User: What surface does this nanobody cover on its target, a HIT domain-containing protein from Alphaproteobacteria?

Target: MRAELDQRLAADSIHVAWLEPDIEVRLMDDQRFVWVLLIPLGADYVEPHDLPDITFRKLFDHARSLSAKLKQQTAADKINMAVLGNHVSQLHLHLIMRHAKDVAWPEPVWGKGQPIKMGDEDIIAARKLVQTALN

Starting nanobody: QVQLVESGGGLVQAGGSLRLSCAASGSISSIILMGWYRQAPGKQRELVATIATDGDTNYADSVKGRFTISRDNAKNTVYLQMNSLKPEDTAVYYCRHLALGRYQFVAYWGQGTQVTVSS

Predicted structure:
């Protein structure tokens, strides 16, 4: 049985896919960046060290594969990969495609401007893009 | 950059048909969603139909069964076949495509084409 997704993560992102073991992929609803989350929901995890060994390995295997595919699709200059948690303590791994011309460069994306939400059809199309990168 | 040019608008009697075309040029390989919006005088712009690169379509409830979106990849052109037209379909129709940029999602718009349905 999967843990409940934090409401703030649910509000700021959309579901993309489930990966083994019980890892949710979500896309941030912000057209300024190609920004995905990997969220292990096999239990109520807070820190990476709370993860079972297999889950920890799979989380980072998935992150490596997905970030490589997304970088190839976007032609981004860099990937930012991070775990923070100062606002939402539920463990969630960020994967963010970065470019020298993005609105936050060279700074991290947090604290820079406001998200620009996509409409329903746009975010569905963006979700399909991320789904393709998981194959 | 992506450039979109609409054609096919005009005046038609209620119950009639029109076919709109939207030709895309530029960085067309980056397009992930294609579609049509419309705006009647004094109203907000609204979605009419979309078609994704995998062929999935979506339609506004007000046009389902009457309008069909399609594409011709060889011509980089998206079509909107509008049948059983009603006076309430009168609007400026805009081609709009969503593209994947190098780090962000970008919407491109055509200039619009007038469709007028007389009663």
């Amino acid at each position: 049985m999967r843990a409940e997704l934090d409401q703030r993560l649910a509000a700021d992102s959309i579901h993309v896919a489930w990966l083994e073991p019980d890892i949710e992929v979500r896309l941030m609803d912000d057209q300024r960046f190609v920004w995905v989350l990997l969220i292990p929901l096999g239990a109520d995890y807070v820190e990476p060290h709370d993860l079972p060994d297999i889950t920890f390995r799979k989380l980072f295997d998935h992150a490596r594969s997905l970030s490589a595919k997304l970088k190839q699709q976007t032609a981004a200059d860099k990937i930012n990969m991070a775990v923070l948690g100062n606002h939402v303590s539920q463990l969630h791994l960020h994967l963010i495609m970065r470019h020298a011309k993005d609105v936050a460069w060279p700074e991290p994306v947090w604290g820079k401007g406001q998200p620009i939400k996509m409409g329903d059809e746009d975010i569905i199309a963006a979700r399909k893009l991320v789904q393709t990168a998981l194959n | 950059q992506v450039q979109l040019v609409e054609s096919g608008g005009g005046l038609v009697q209620a119950g009639g048909s029109l076919r709109l075309s939207c030709a895309a040029s530029g960085s067309i390989s980056s397009i992930i969603l294609m579609g049509w919006y419309r705006q009647a005088p004094g109203k907000q712009r609204e979605l009419v139909a979309t078609i994704a690169t995998d062929g999935d379509t979506n339609y506004a409830d007000s046009v389902k069964g009457r309008f069909t979106i399609s594409r011709d990849n060889a011509k980089n052109t998206v079509y909107l076949q509008m049948n059983s037209l009603k006076p309430e379909d009168t609007a400026v129709y805009y081609c709009r495509h969503l593209a994947l940029g190098r780090y962000q999602f970008v919407a491109y718009w055509g200039q619009g084409t007038q469709v007028t349905v007389s009663s």

Advisor: It covers a helix near the target's C-terminus, the end of another helix, and a neighboring strand and loops, a surface mixing charged and nonpolar side chains. All structures and binding effects here come from computation rather than measurement. Numbering runs sequentially along each chain, not by an antibody scheme.

User: What does the first step, I32L/L33R in the nanobody's CDR1, do?

Advisor: Both original residues rest against target A125, and L33 also meets E121. Predicted affinity decreases. R33 adds a salt bridge to target D122, but L32 only grazes the helix, and binder L47 and T50 lose contact with E121. The lost packing may outweigh the new charge pair.

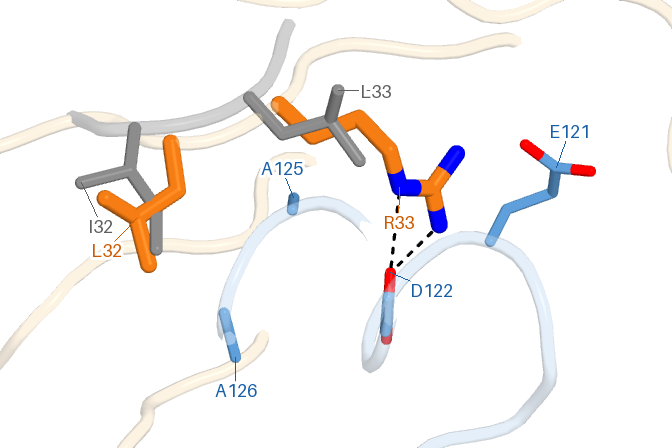
I32L/L33R near target E121, D122, A125 and A126, with old side chains gray, new ones orange and target residues blue. In every panel, a dashed line is a polar contact in that particular model; some don't hold up in repeat predictions, and the text doesn't count them.

User: What about L33W/F105M?

Advisor: L33 touches target E121 and A125. In CDR3, F105 nestles among target Q31, V34, M118, A126 and L129, with a backbone hydrogen bond to Q31. The variant is far less likely to bind, by the model. No reliable pose emerges, and neither replacement can be singled out.

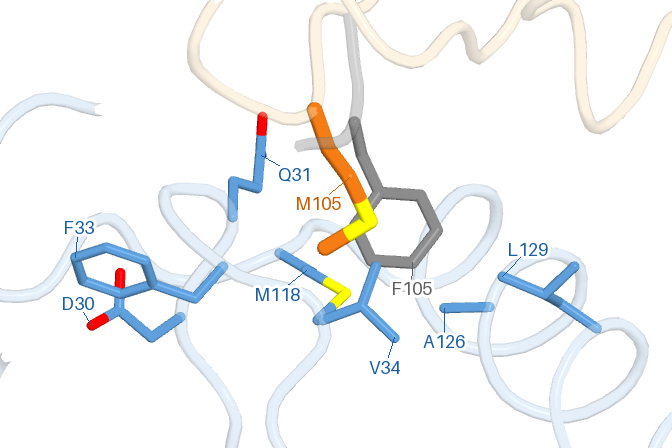
F105M amid target Q31, V34, M118, A126 and L129.

User: And T50I, in CDR2?

Advisor: T50 lies against target E121. This replacement is predicted to diminish binding. Isoleucine keeps the contact, but a hydroxyl probably suits the charged neighbor better.

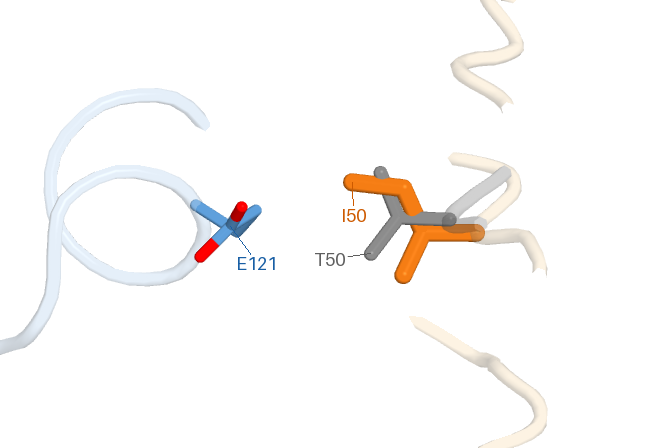
T50I beside target E121.

User: How does D56E/F105R fare?

Advisor: D56 forms a salt bridge with target K128, and F105 fills the largely nonpolar patch around V34. Predicted affinity drops sharply, leaving no dependable pose. Burying arginine there could be costly, though D56E may contribute.

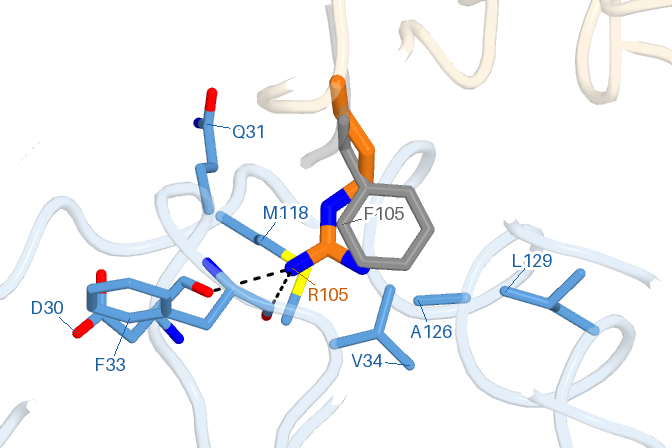
F105R amid target Q31, V34, M118, A126 and L129.

User: What happens with R96Y?

Advisor: R96 in CDR3 pairs with target D122. The result is a far poorer predicted binder. Its placement is uncertain, but losing the salt bridge is the likely cause.

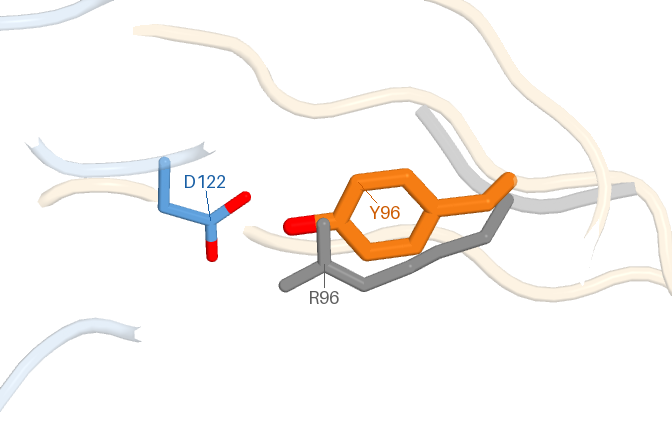
R96Y near target D122, with the variant laid onto the earlier design's pose.

User: And I32L alone?

Advisor: I32 touches target A125. Predicted affinity is essentially unchanged, so the starting design remains the incumbent. Leucine reaches target L129 instead, apparently an even trade. This points to L33R, alone or in combination, as the first step's liability.

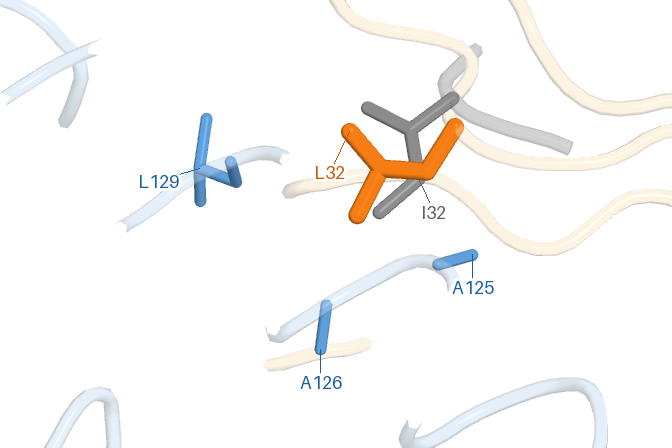
I32L near target A125, A126 and L129.

User: What about I32V/G101T?

Advisor: I32 meets target A125, while G101 in CDR3 only brushes T74. The pair is predicted to bind much more weakly, with no clear pose. The loop may need glycine's flexibility, or valine may be too short; the effects aren't separated.

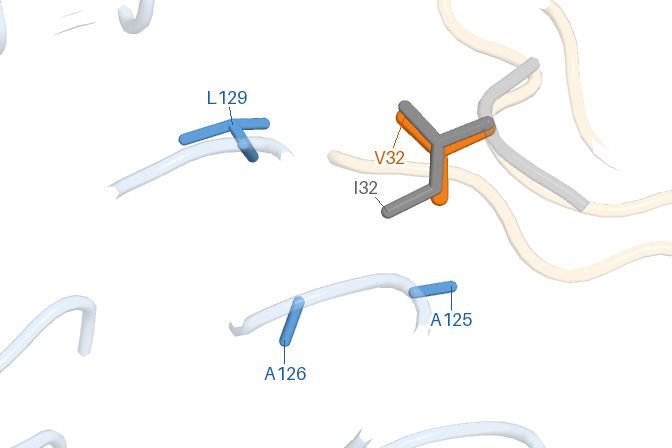
I32V near target A125, A126 and L129.

User: What does A52F do?

Advisor: A52 in CDR2 scarcely reaches target K128. Predicted affinity increases, and this becomes the incumbent. The ring lies across target I124, A125 and K128, probably covering helix surface that alanine leaves bare. Binder T50 also gains a hydrogen bond to E121, and binder D54 settles against K128.

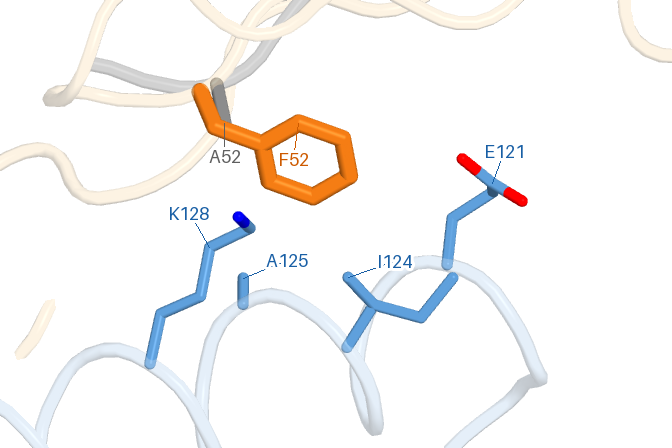
A52F beside target E121, I124, A125 and K128.

User: And Q104L?

Advisor: Q104 in CDR3 leans on target R32. The replacement is predicted to diminish binding greatly. Leucine only skims target Q31 and R32. A branched, nonpolar side chain may fit this polar spot badly, though the contacts hardly explain so large a loss.

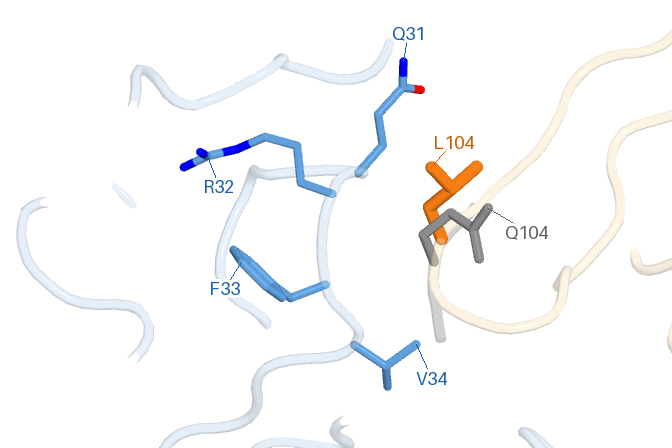
Q104L near target Q31, R32, F33 and V34.

User: How about I32A/L98N?

Advisor: I32 contacts target A125, and L98 in CDR3 sits against D122. By the model, this variant is much less likely to bind, and it has no trustworthy pose. Both replacements remove nonpolar surface facing the helix, so either could be responsible.

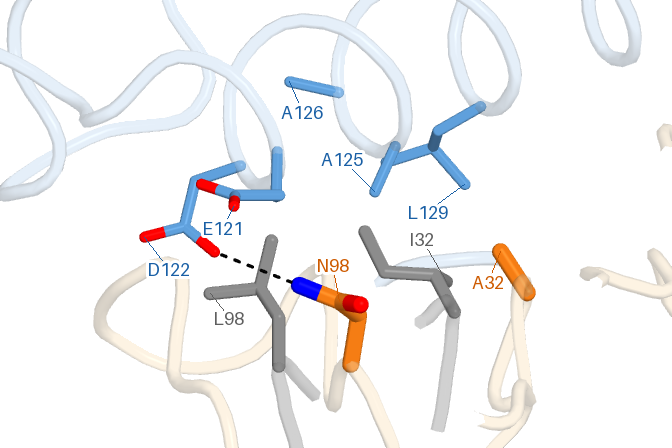
I32A/L98N near target E121, D122, A125, A126 and L129.

User: And L98I?

Advisor: L98 again starts against target D122. Predicted affinity decreases steeply, and no reliable pose remains. Isoleucine is just as large and nonpolar, which suggests that leucine's shape matters here.

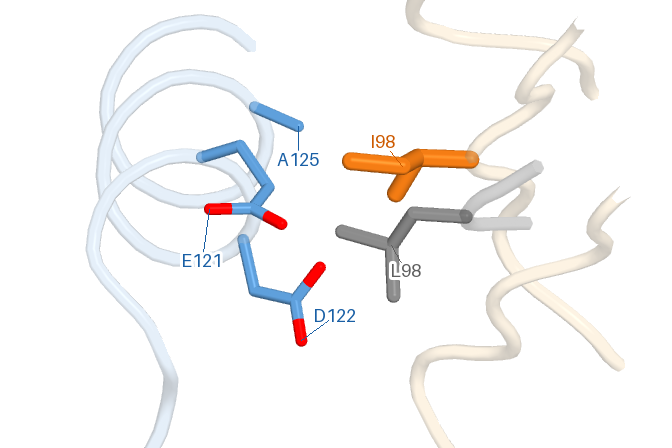
L98I near target E121, D122 and A125.

User: What comes of R102S/Q104G?

Advisor: In the incumbent, R102 touches target A75 and H99 and makes backbone hydrogen bonds with A75 and A76; Q104 meets target R32. The pair is predicted to bind more tightly, and both replacements are kept. S102 makes a backbone hydrogen bond to H99, while G104 lightly brushes target Q31 through V34. Binder Y103 gains contact with target V103 but loses hydrogen bonds to V34 and K101, and binder L100 leaves target Q73. Smaller residues may let the loop settle with less strain, but the contacts don't clearly explain the gain, and neither replacement is isolated.

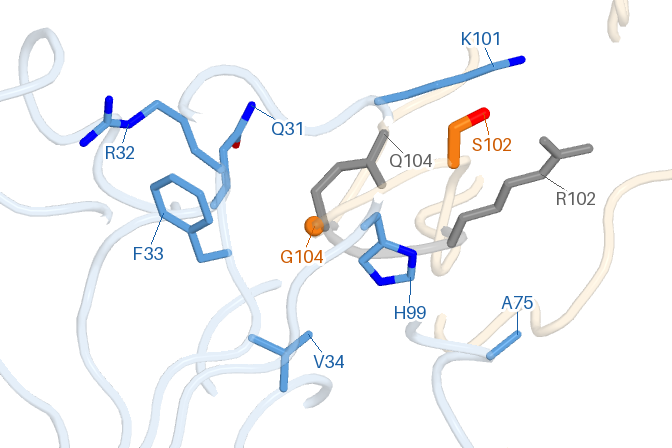
R102S/Q104G near target Q31, R32, V34, A75, H99 and K101.

User: What about F52Y/F105W?

Advisor: F52 covers target I124, A125 and K128, and F105 occupies the patch around V34. This is a poorer predicted binder than the incumbent. Both new rings keep the old contacts, and W105 adds a hydrogen bond to the target F33 backbone, yet binder Y103 loses target H99 and V103. Extra bulk may displace the loop.

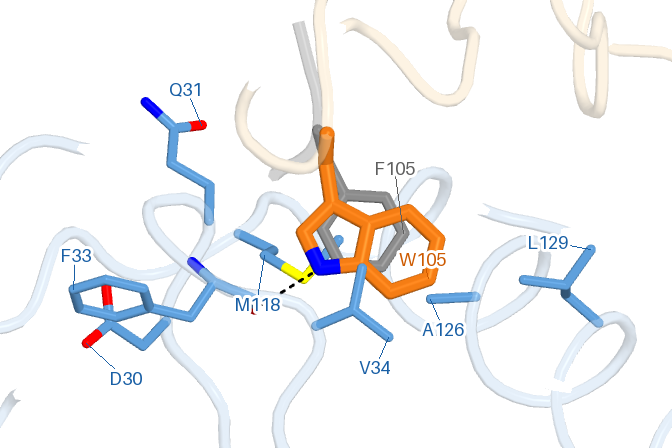
F105W amid target Q31, F33, V34, M118, A126 and L129.

User: And D54S/L100Y?

Advisor: D54 has a salt bridge with target K128, and L100 touches target T74 and L129. Predicted affinity decreases. S54 hardly reaches K128, while Y100 meets target V34, T74 and H99, hydrogen-bonding to H99 but giving up L129. Binder S102 trades its H99 hydrogen bond for packing, and binder T50 and Y103 lose some packing. These losses plausibly outweigh the gains.

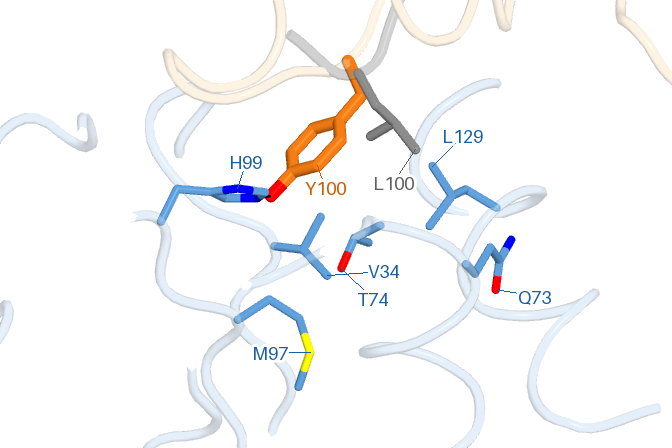
L100Y near target V34, T74, H99 and L129.

User: What does I28L/N58R do?

Advisor: I28 in CDR1 has no lasting target contact, and N58 in CDR2 hydrogen-bonds to target E121. The step is predicted to boost binding, and both replacements carry forward. R58 forms a salt bridge with E121 and lies against it and I124, while L28 still lacks a steady contact. That makes arginine the likelier contributor, though it isn't tested alone.

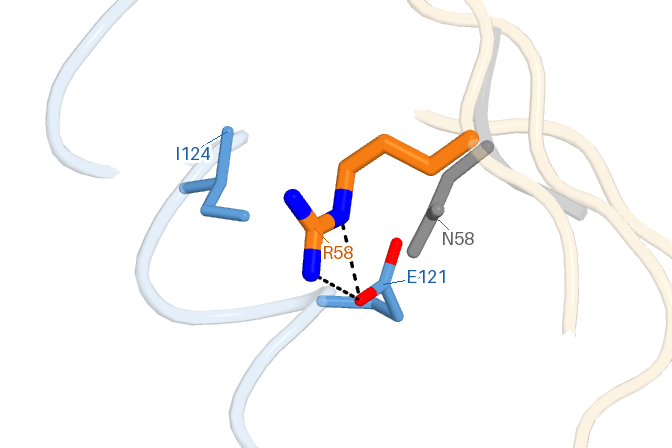
N58R beside target E121 and I124.

User: Where does that leave the design?

Advisor: The best overall carries I28L/A52F/N58R/R102S/Q104G. It is a far better predicted binder than the start, with a confidently modelled interface.

Final nanobody: QVQLVESGGGLVQAGGSLRLSCAASGSLSSIILMGWYRQAPGKQRELVATIFTDGDTRYADSVKGRFTISRDNAKNTVYLQMNSLKPEDTAVYYCRHLALGSYGFVAYWGQGTQVTVSS

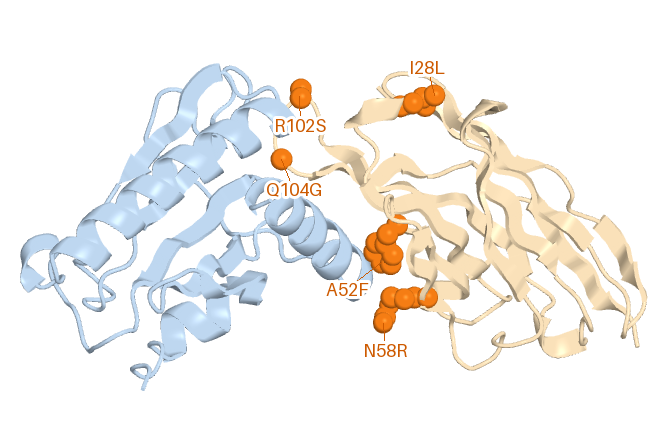
The whole final complex, target pale blue and binder pale orange, with side chains that differ from the start as orange spheres.

User: What does this target want from a binder?

Advisor: The predictions favor complementary charges along the target's C-terminal helix: binder R58 for E121, R96 for D122, and D54 and D56 for K128, with polar T50 also bonding to E121. Around these they favor fitted nonpolar side chains on the binder: phenylalanine at 52, leucine at 33 and 98, and isoleucine or leucine at 32.

In CDR3, they favor F105 in the patch formed by target V34, M118, A126 and L129, with L100 against target T74 and L129. Binder Y103 covers the target's H99 loop, flanked by small residues, serine and glycine, that are supported only as a pair.

They disfavor tyrosine for R96, isoleucine at 50 or 98, and leucine at 104. Replacing binder L33, G101 or F105 also looks risky, although that evidence comes only from paired replacements. An added hydrogen bond or salt bridge need not raise predicted affinity when neighboring packing is lost.